Student: The target is an ArsC/Spx/MgsR family protein from Lactococcus.

Target sequence: MITIYYNKSDASSKRVLKWMDIHQVAYESYSIKKISKEDLVKILSLTDKGIKEILKQKKCSSQNQVKIEKLYGMNMDEALSYITFHPELLCTPIIFSDNKILVGYNEVEIRQFIPRRFRKRYF

Starting minibinder: QEFSFKEVPIFELRSMLSHPKYSLFGFRHEDKERYLFVTNDGKGEVFDDKEEALKAFEEAVKEYEAKQ

Backbone model:
Amino acid sequence: MITIYYNKSDASSKRVLKWMDIHQVAYESYSIKKISKEDLVKILSLTDKGIKEILKQKKCSSQNQVKIEKLYGMNMDEALSYITFHPELLCTPIIFSDNKILVGYNEVEIRQFIPRRFRKRYF
Amino acid sequence: QEFSFKEVPIFELRSMLSHPKYSLFGFRHEDKERYLFVTNDGKGEVFDDKEEALKAFEEAVKEYEAKQ
């Protein structure tokens, strides 16, 4: 199952949802405001570099920058709770399945979500 | 402790293994490498020994897969 956390105001979110529909890729989608702690743990488990892959990295409002700085000192319990109350700190969209993740729209990487042939390459 | 991972600095957390129901992470805390095994419903256990953490993950995955 493919899950997409989106922001309806976000151009990248709209592009991903349209791409999925055009290519007839099955998915479930939710507003980023509905992000759960359980899905955050799953998302983190799919990242290479941890939480910084899903947090907004560029200059943002001074209010959001203060909130992100608070996360630097938090343990996992505190951080997961904080993020669910402040989903605006997350990049959107977040696209994931059992073994794949993509944050944002990427024309090449999004193709990983198209079903592939089941034959495996032998070495 | 559901979602109560007070010993785990969030910015030090790195994935080691992932599964639909279970996650295994590594993290550095107090100059030690430690390991966090988590069910996605928020139950978890911290290990000091890498091989014990790997075994816990592998056993949980095998049990889950056998029930499918």
């Amino acid at each position: 199952m493919i899950t997409i956390y989106y922001n309806k105001s976000d151009a990248s979110s709209k592009r991903v949802l349209k791409w999925m529909d055009i290519h007839q890729v099955a998915y479930e989608s939710y507003s980023i405001k509905k992000i759960s702690k359980e899905d955050l743990v799953k998302i983190l488990s799919l990242t290479d570099k941890g939480i910084k892959e899903i947090l907004k990295q560029k200059k943002c409002s001074s209010q959001n920058q203060v909130k992100i700085e608070k996360l630097y000192g938090m343990n996992m319990d505190e951080a997961l709770s904080y993020i669910t109350f402040h989903p605006e700190l997350l990049c959107t969209p977040i696209i994931f399945s059992d073994n794949k993740i993509l944050v944002g729209y990427n024309e090449v990487e999004i193709r990983q979500f198209i079903p592939r042939r089941f034959r495996k390459r032998y070495f | 402790q559901e979602f109560s991972f007070k010993e785990v600095p969030i910015f030090e957390l790195r994935s080691m293994l992932s599964h639909p129901k279970y996650s295994l992470f590594g993290f550095r805390h107090e100059d030690k490498e430690r390991y966090l095994f988590v069910t996605n419903d928020g139950k978890g256990e911290v290990f000091d020994d890498k091989e014990e953490a790997l075994k816990a993950f592998e056993e949980a995955v095998k049990e889950y897969e056998a029930k499918q």

Every structure and binding outcome here is predicted, not measured. Does the substitution D41P make the binder stick better to the target?

Tutor: Yes, it improves predicted binding. The binder's Asp41 sits in a loop and only grazes the target's Glu38, whereas proline rests against it. Elsewhere, binder Phe5 gains a backbone hydrogen bond with target Met76, and binder Val38 meets target Val41. Removing a negative charge beside a glutamate probably helps, and proline may also steady the loop. This mutant becomes the running best.

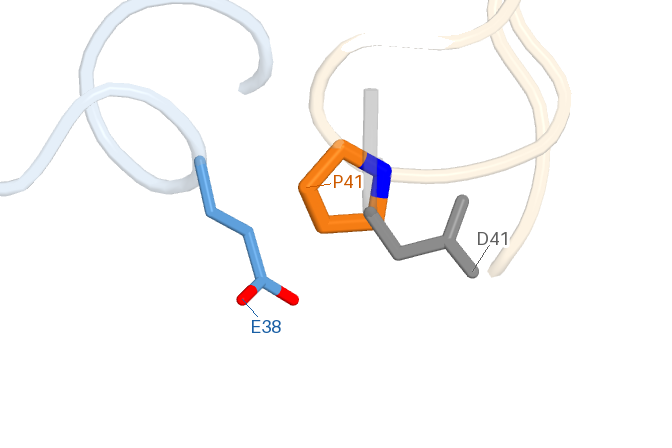
D41P beside target Glu38, with the old side chain in gray, the new one in orange and the target's residues in blue. Only one of the repeated predictions is pictured each time, with dashes for its possible hydrogen bonds; a bond that most other predictions lack is treated as absent in the text.

Student: What's the effect of F25H on binding?

Tutor: Negative, and strongly so in the prediction. Phe25, on the binder's second strand, lies against the target's Val41, Leu44 and Ser45. With histidine, no reliable bound arrangement emerges. A smaller, more polar ring is presumably a poor partner for this largely hydrophobic patch, and the binder keeps Phe25.

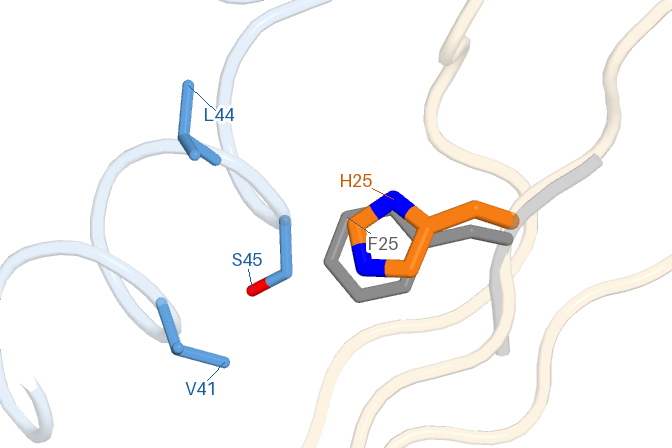
F25H with the target's Val41, Leu44 and Ser45.

Student: Would you label S4Q a gain, a loss or neutral?

Tutor: Neutral, as modelled. Ser4, in the binder's first helix, hydrogen bonds to target Asp77, while the longer glutamine only brushes it. That bond seems to be worth little, perhaps because water can satisfy the same groups. The running best is unchanged.

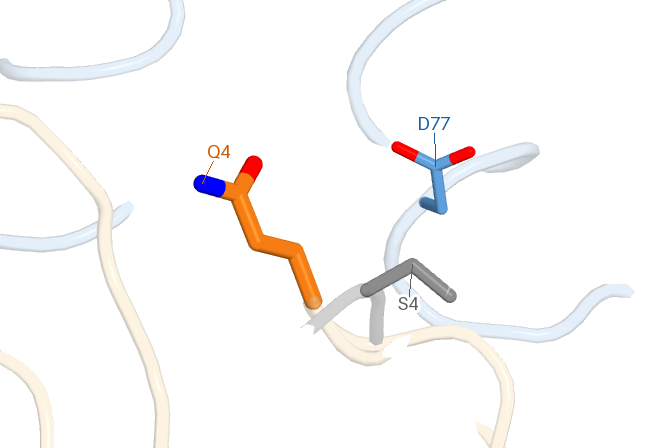
S4Q next to the target's Asp77.

Student: Should V8H/S15Y/L36Y be considered a gain-of-binding mutant?

Tutor: No, it is predicted to lose a great deal of binding. In the running best, binder Val8, in a loop, and Leu36, on the third strand, both touch target Met76, and Val8 also makes a backbone hydrogen bond with it. Ser15, on the binder's first strand, bonds to the backbone of target Ser45. The mutant cannot be placed with confidence. Larger rings may crowd these sites, but no single substitution can be blamed, and none is kept.

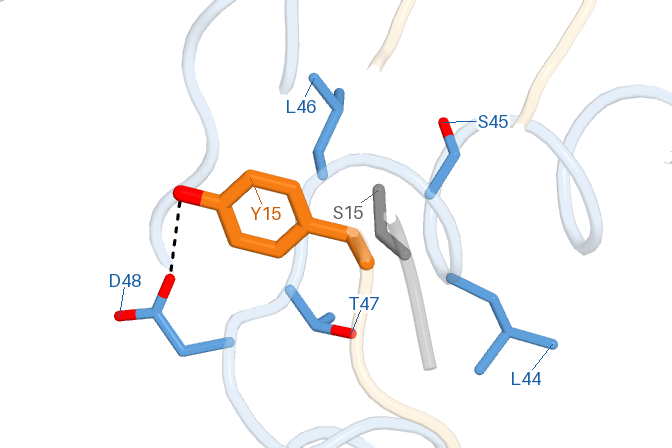
S15Y with the target's Leu44, Ser45, Leu46, Thr47 and Asp48.

Student: Does F5I give the binder a better hold on the target?

Tutor: No, it makes predicted binding worse. Phe5, in the binder's first helix, lies against the target's Met76, Asp77 and Leu80, and its backbone hydrogen bonds to the first two. Isoleucine still touches Met76 and Asp77 but loses Leu80 and those bonds. Binder Ser4 and Leu36 also lose their contacts, although Pro41 picks up target Lys37. A shorter, branched side chain may fit here less well than an aromatic ring, so Phe5 stays.

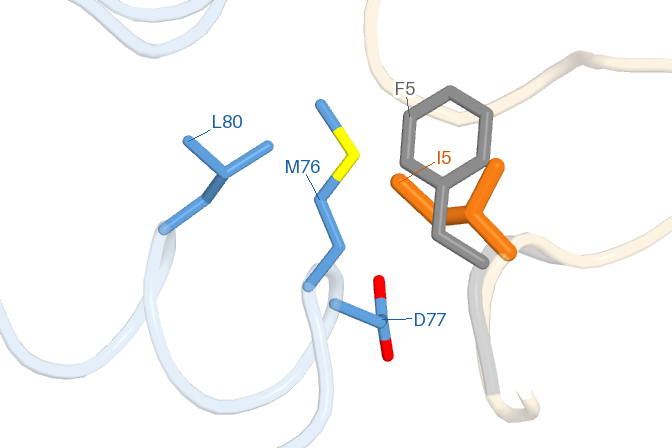
F5I with the target's Met76, Asp77 and Leu80.

Student: What's the effect of F5W/F11A/L17E?

Tutor: Neutral, by prediction. The binder's Trp5 retains only the contact with target Met76. Its loop residue Phe11 reaches the target's Ile51, Lys52, Leu55, Leu71 and Tyr72, whereas alanine touches only Tyr72. Binder position 17, on the first strand, has no lasting contact as either leucine or glutamate. The contacts don't explain why so much packing can go at no apparent cost, and the substitutions could offset each other. They are not carried forward.

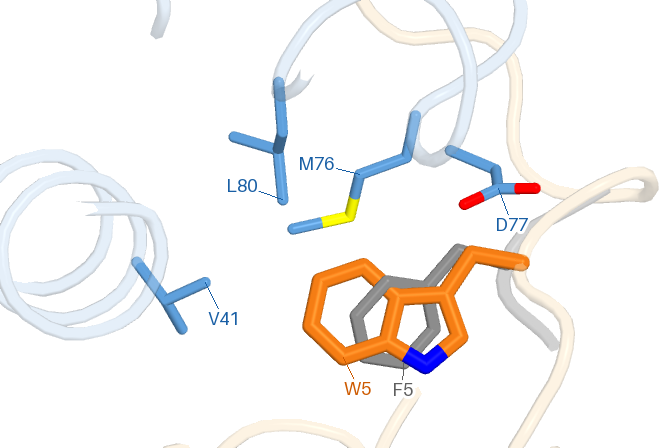
F5W among the target's Val41, Met76, Asp77 and Leu80.

Student: Is F25N a gain, a loss or neutral?

Tutor: A large predicted loss. The binder gives up the ring that covers the target's Val41, Leu44 and Ser45, and no convincing complex forms. Asparagine is small and polar, so this supports the inference from histidine that the patch prefers a broad hydrophobic partner. The binder retains Phe25.

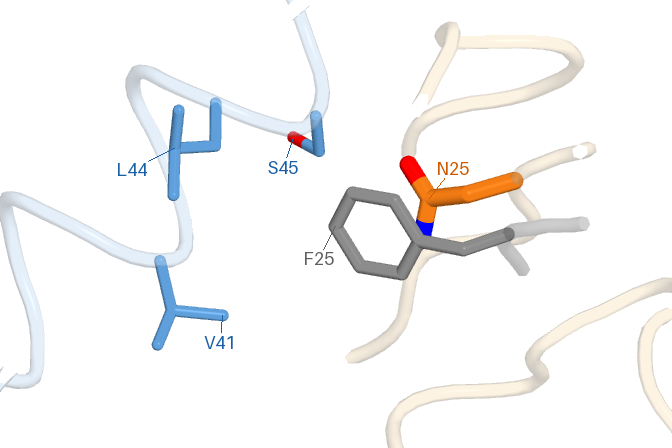
F25N facing the target's Val41, Leu44 and Ser45.

Student: Does K6R count as a gain-of-binding mutant?

Tutor: No, its computed effect is neutral. Lys6, in the binder's first helix, makes a backbone hydrogen bond to target Asn75. Arginine keeps the positive charge but only skims the target's Asn75 and Asp77, and binder Ser4 loses its bond to Asp77. These polar contacts appear dispensable. The running best still carries only D41P.

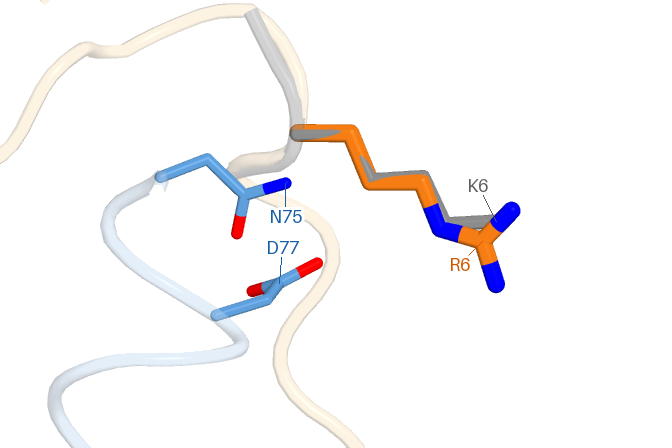
K6R near the target's Asn75 and Asp77.

Student: Does P9R/S15K/S18T make the binder stick better?

Tutor: No, predicted binding is far worse. The binder's loop residue Pro9 hardly meets the target, while arginine touches target Met74 and bonds to the backbone of Gly73. Binder Lys15 trades serine's hydrogen bond for contacts along target Ser45 to Asp48, including a salt bridge with Asp48. Thr18, on the binder's first strand, keeps serine's bonds to target Lys42 and Ser45.

Elsewhere, binder Pro41 gains target Lys37, but binder Phe5 loses its backbone bond with Met76 and its contact with Leu80, and Ser4 lets go of Asp77. The new contacts may come at the price of a poorer overall fit, though the responsible substitution is unclear. None is kept.

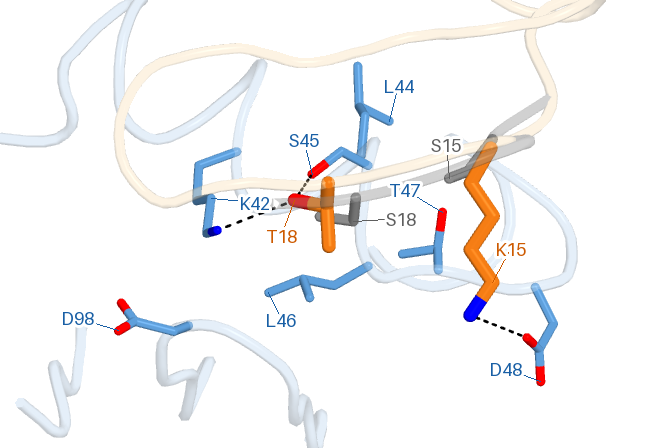
S15K and S18T with target residues including Lys42, Ser45 and Asp48.

Student: How does F3Y/F5Y/F11A affect binding?

Tutor: Positively, according to the prediction. Binder Tyr5 preserves the packing against the target's Met76, Asp77 and Leu80 and the backbone bond with Met76, though not the one to Asp77. Position 3, in the same binder helix, has no stable contact before or after, and Ala11 keeps only target Tyr72 from phenylalanine's partners. Binder Glu2 gains a backbone bond to target Asp77, while binder Ser4 and Lys6 lose their hydrogen bonds.

Tyrosine offers phenylalanine's flat ring with a more polar tip, which may suit a partly exposed site, but the contacts don't single out a cause. All three substitutions join D41P in the running best.

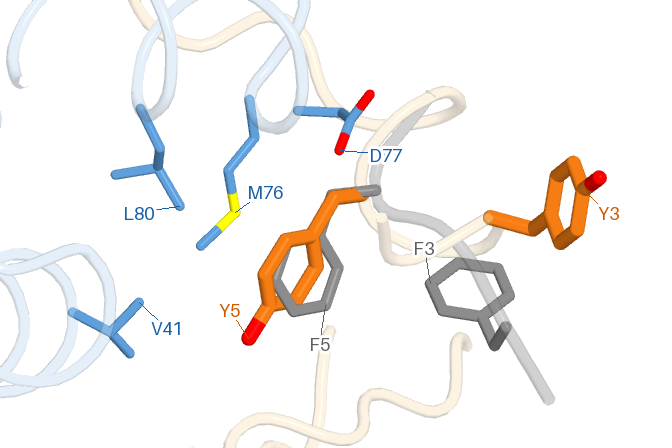
F5Y and F3Y with the target's Val41, Met76, Asp77 and Leu80.

Student: How would you label S23A: gain, loss or neutral?

Tutor: Neutral in the prediction. On the binder's second strand, serine and alanine both just graze target Ser45, so the hydroxyl seems to add little. Binder Glu2 loses its bond to target Asp77 without evident cost. The binder keeps Ser23.

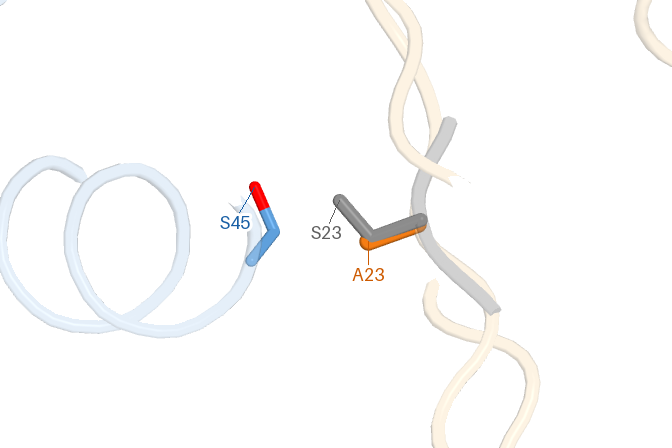
S23A beside the target's Ser45.

Student: Should E65D be considered a gain of binding?

Tutor: No, binding is expected to stay level. Position 65 lies in the binder's second helix and has no persistent target contact with either acidic side chain, so shortening it plausibly matters little. Binder Glu2 again loses its bond, and the running best stands.

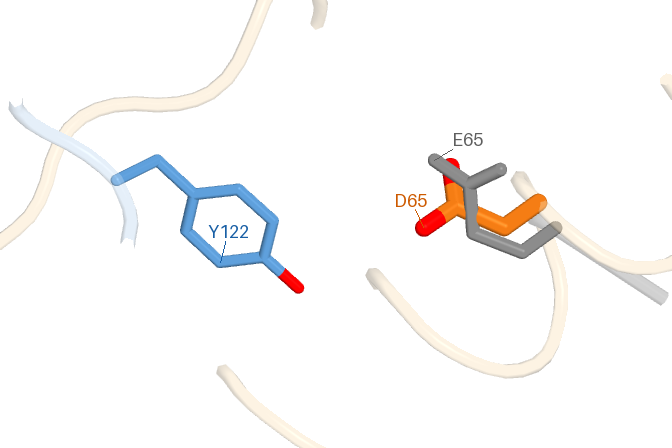
E65D with the target's Tyr122.

Student: Does N40I help the binder stick?

Tutor: No, modelled binding stays roughly where it was. The binder's loop residue Asn40 only brushes target Glu38, and isoleucine makes no lasting contact. A hydrophobic side chain presumably earns nothing without a surface to bury itself against. It is not adopted.

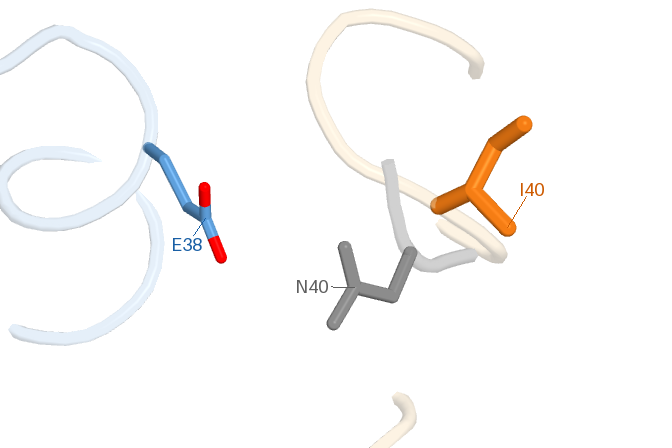
N40I near the target's Glu38.

Student: What's the effect of E7D?

Tutor: Negative, as computed. Neither side chain at this position in the binder's first helix holds a target contact. Nearby, binder Glu2 and Lys6 lose their contacts with target Asp77, while Lys6 regains its backbone bond to target Asn75. Aspartate favors helices less than glutamate does and may unsettle this one, although the contacts alone don't establish that. The binder keeps Glu7.

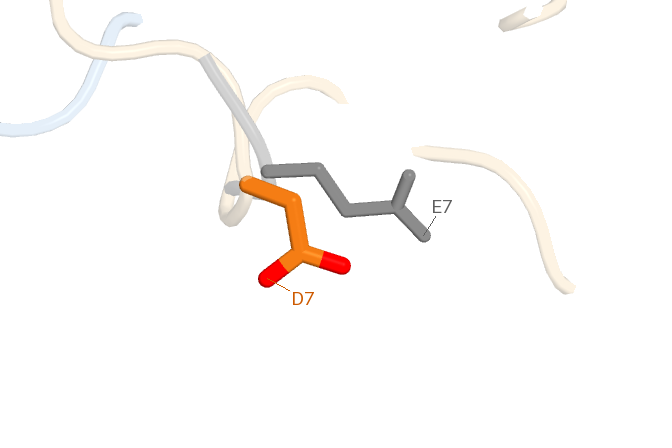
E7D on the binder, with no target residue close enough to draw.

Student: Is Y5W/K6Y/P9Y a gain, a loss or neutral?

Tutor: A loss, and a large one by prediction. In the running best, binder Tyr5 covers the target's Met76, Asp77 and Leu80, binder Lys6 leans on Asp77, and binder Pro9 skims target Met74 and Asn75. The mutant has no trustworthy bound structure from which to read new contacts. Several bulky rings and the loss of proline may distort this segment. Tryptophan at position 5 appeared in an earlier neutral mutant, so it cannot simply take the blame. All three are left behind.

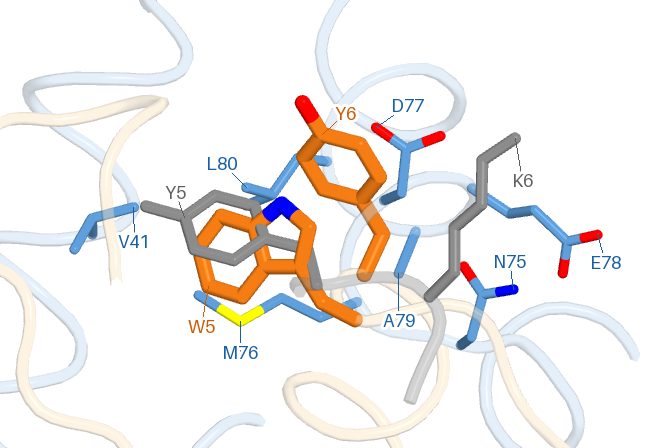
Y5W and K6Y, laid onto the earlier design's pose, with target residues including Asn75, Met76, Asp77 and Leu80.

Student: Is S18T on its own a gain-of-binding mutant?

Tutor: No, it is predicted to be neutral. Like binder Ser18, threonine has a hydroxyl, hydrogen bonds to the target's Lys42 and Ser45, and rests against Ser45. Only binder Glu2's bond is lost. This suggests that P9R, S15K or both drove the loss in P9R/S15K/S18T, although the background has since changed. The running best retains Ser18.

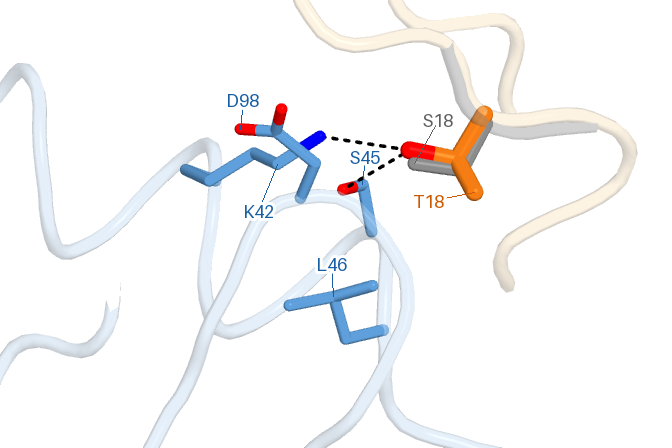
S18T with the target's Lys42, Ser45, Leu46 and Asp98.

Student: Does F25D make the binder hold the target better?

Tutor: No, it weakens predicted binding. Binder Phe25 covers the target's Val41, Leu44 and Ser45, but aspartate scarcely reaches Ser45. Binder Ser18 loses its bond to target Lys42, and Glu2 its bond to Asp77, while binder Arg14 gains one to the backbone of target Lys49. Lost hydrophobic packing is again the likely cause, though the contacts don't explain why the loss is milder than with histidine or asparagine. Phe25 stays.

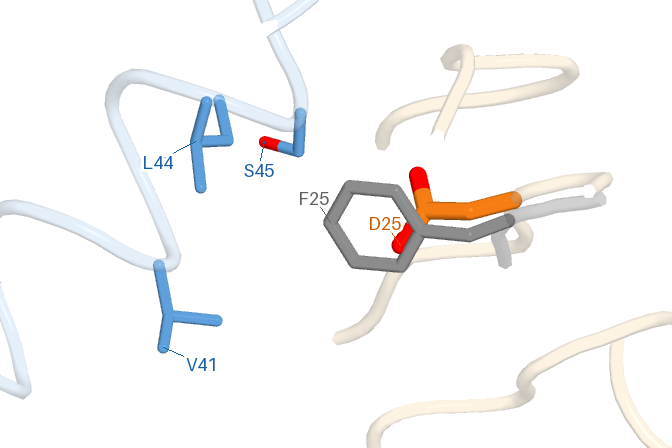
F25D opposite the target's Val41, Leu44 and Ser45.

Student: What's the effect of S15P?

Tutor: Negative, in the prediction. Binder Pro15 touches the target's Ser45 and Asp48 but cannot donate serine's hydrogen bond to the Ser45 backbone. Binder Arg14 comes away from target Lys49 and binder Glu2 from Asp77, while binder Lys6 regains its bond to target Asn75. The missing hydrogen bond at position 15 and proline's poor fit in a strand may both contribute. The substitution is not kept.

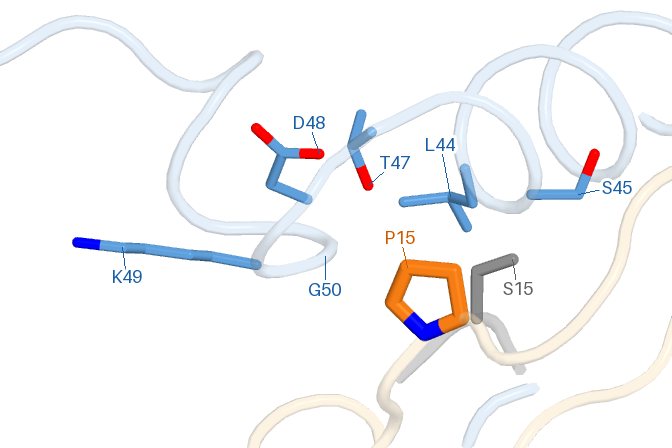
S15P with target residues including Ser45, Asp48 and Lys49.

Student: Which design is best overall?

Tutor: The one carrying F3Y/F5Y/F11A/D41P. It is predicted to bind far better than the starting design, and its interface is modelled with confidence.

Final sequence: QEYSYKEVPIAELRSMLSHPKYSLFGFRHEDKERYLFVTNPGKGEVFDDKEEALKAFEEAVKEYEAKQ

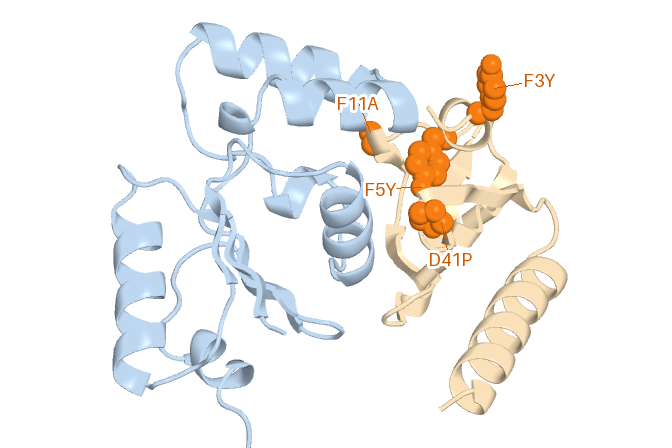
The whole final complex, with the target in pale blue, the binder in pale orange and the side chains that differ from the start as orange spheres.

Student: What does this target want from a binder?

Tutor: The predictions favor covering two hydrophobic areas. Target Met76 is surrounded by the binder's Tyr5, Val8, Ile10, Leu13 and Leu36, with backbone hydrogen bonds from Tyr5 and Val8 to Met76 and from Ile10 to target Met74. Binder position 5 does well with phenylalanine or tyrosine reaching target Leu80. The other area, the target's Val41 and Leu44, favors a nonpolar ring at binder position 25, where every polar replacement tried fares worse.

Beside these, the predictions favor small hydrogen-bonding side chains facing target Ser45 and Lys42: serine at binder position 15, and serine or threonine at 18. Near target Glu38, they prefer proline to aspartate at binder position 41. A large ring at binder position 11 appears unnecessary, at least in the combinations tried.

In the binder, they argue against isoleucine at 5, aspartate at 7, proline at 15, and adding several bulky side chains at once along the interface. Extra contacts, even a salt bridge, need not improve predicted binding when existing packing and backbone hydrogen bonds are lost.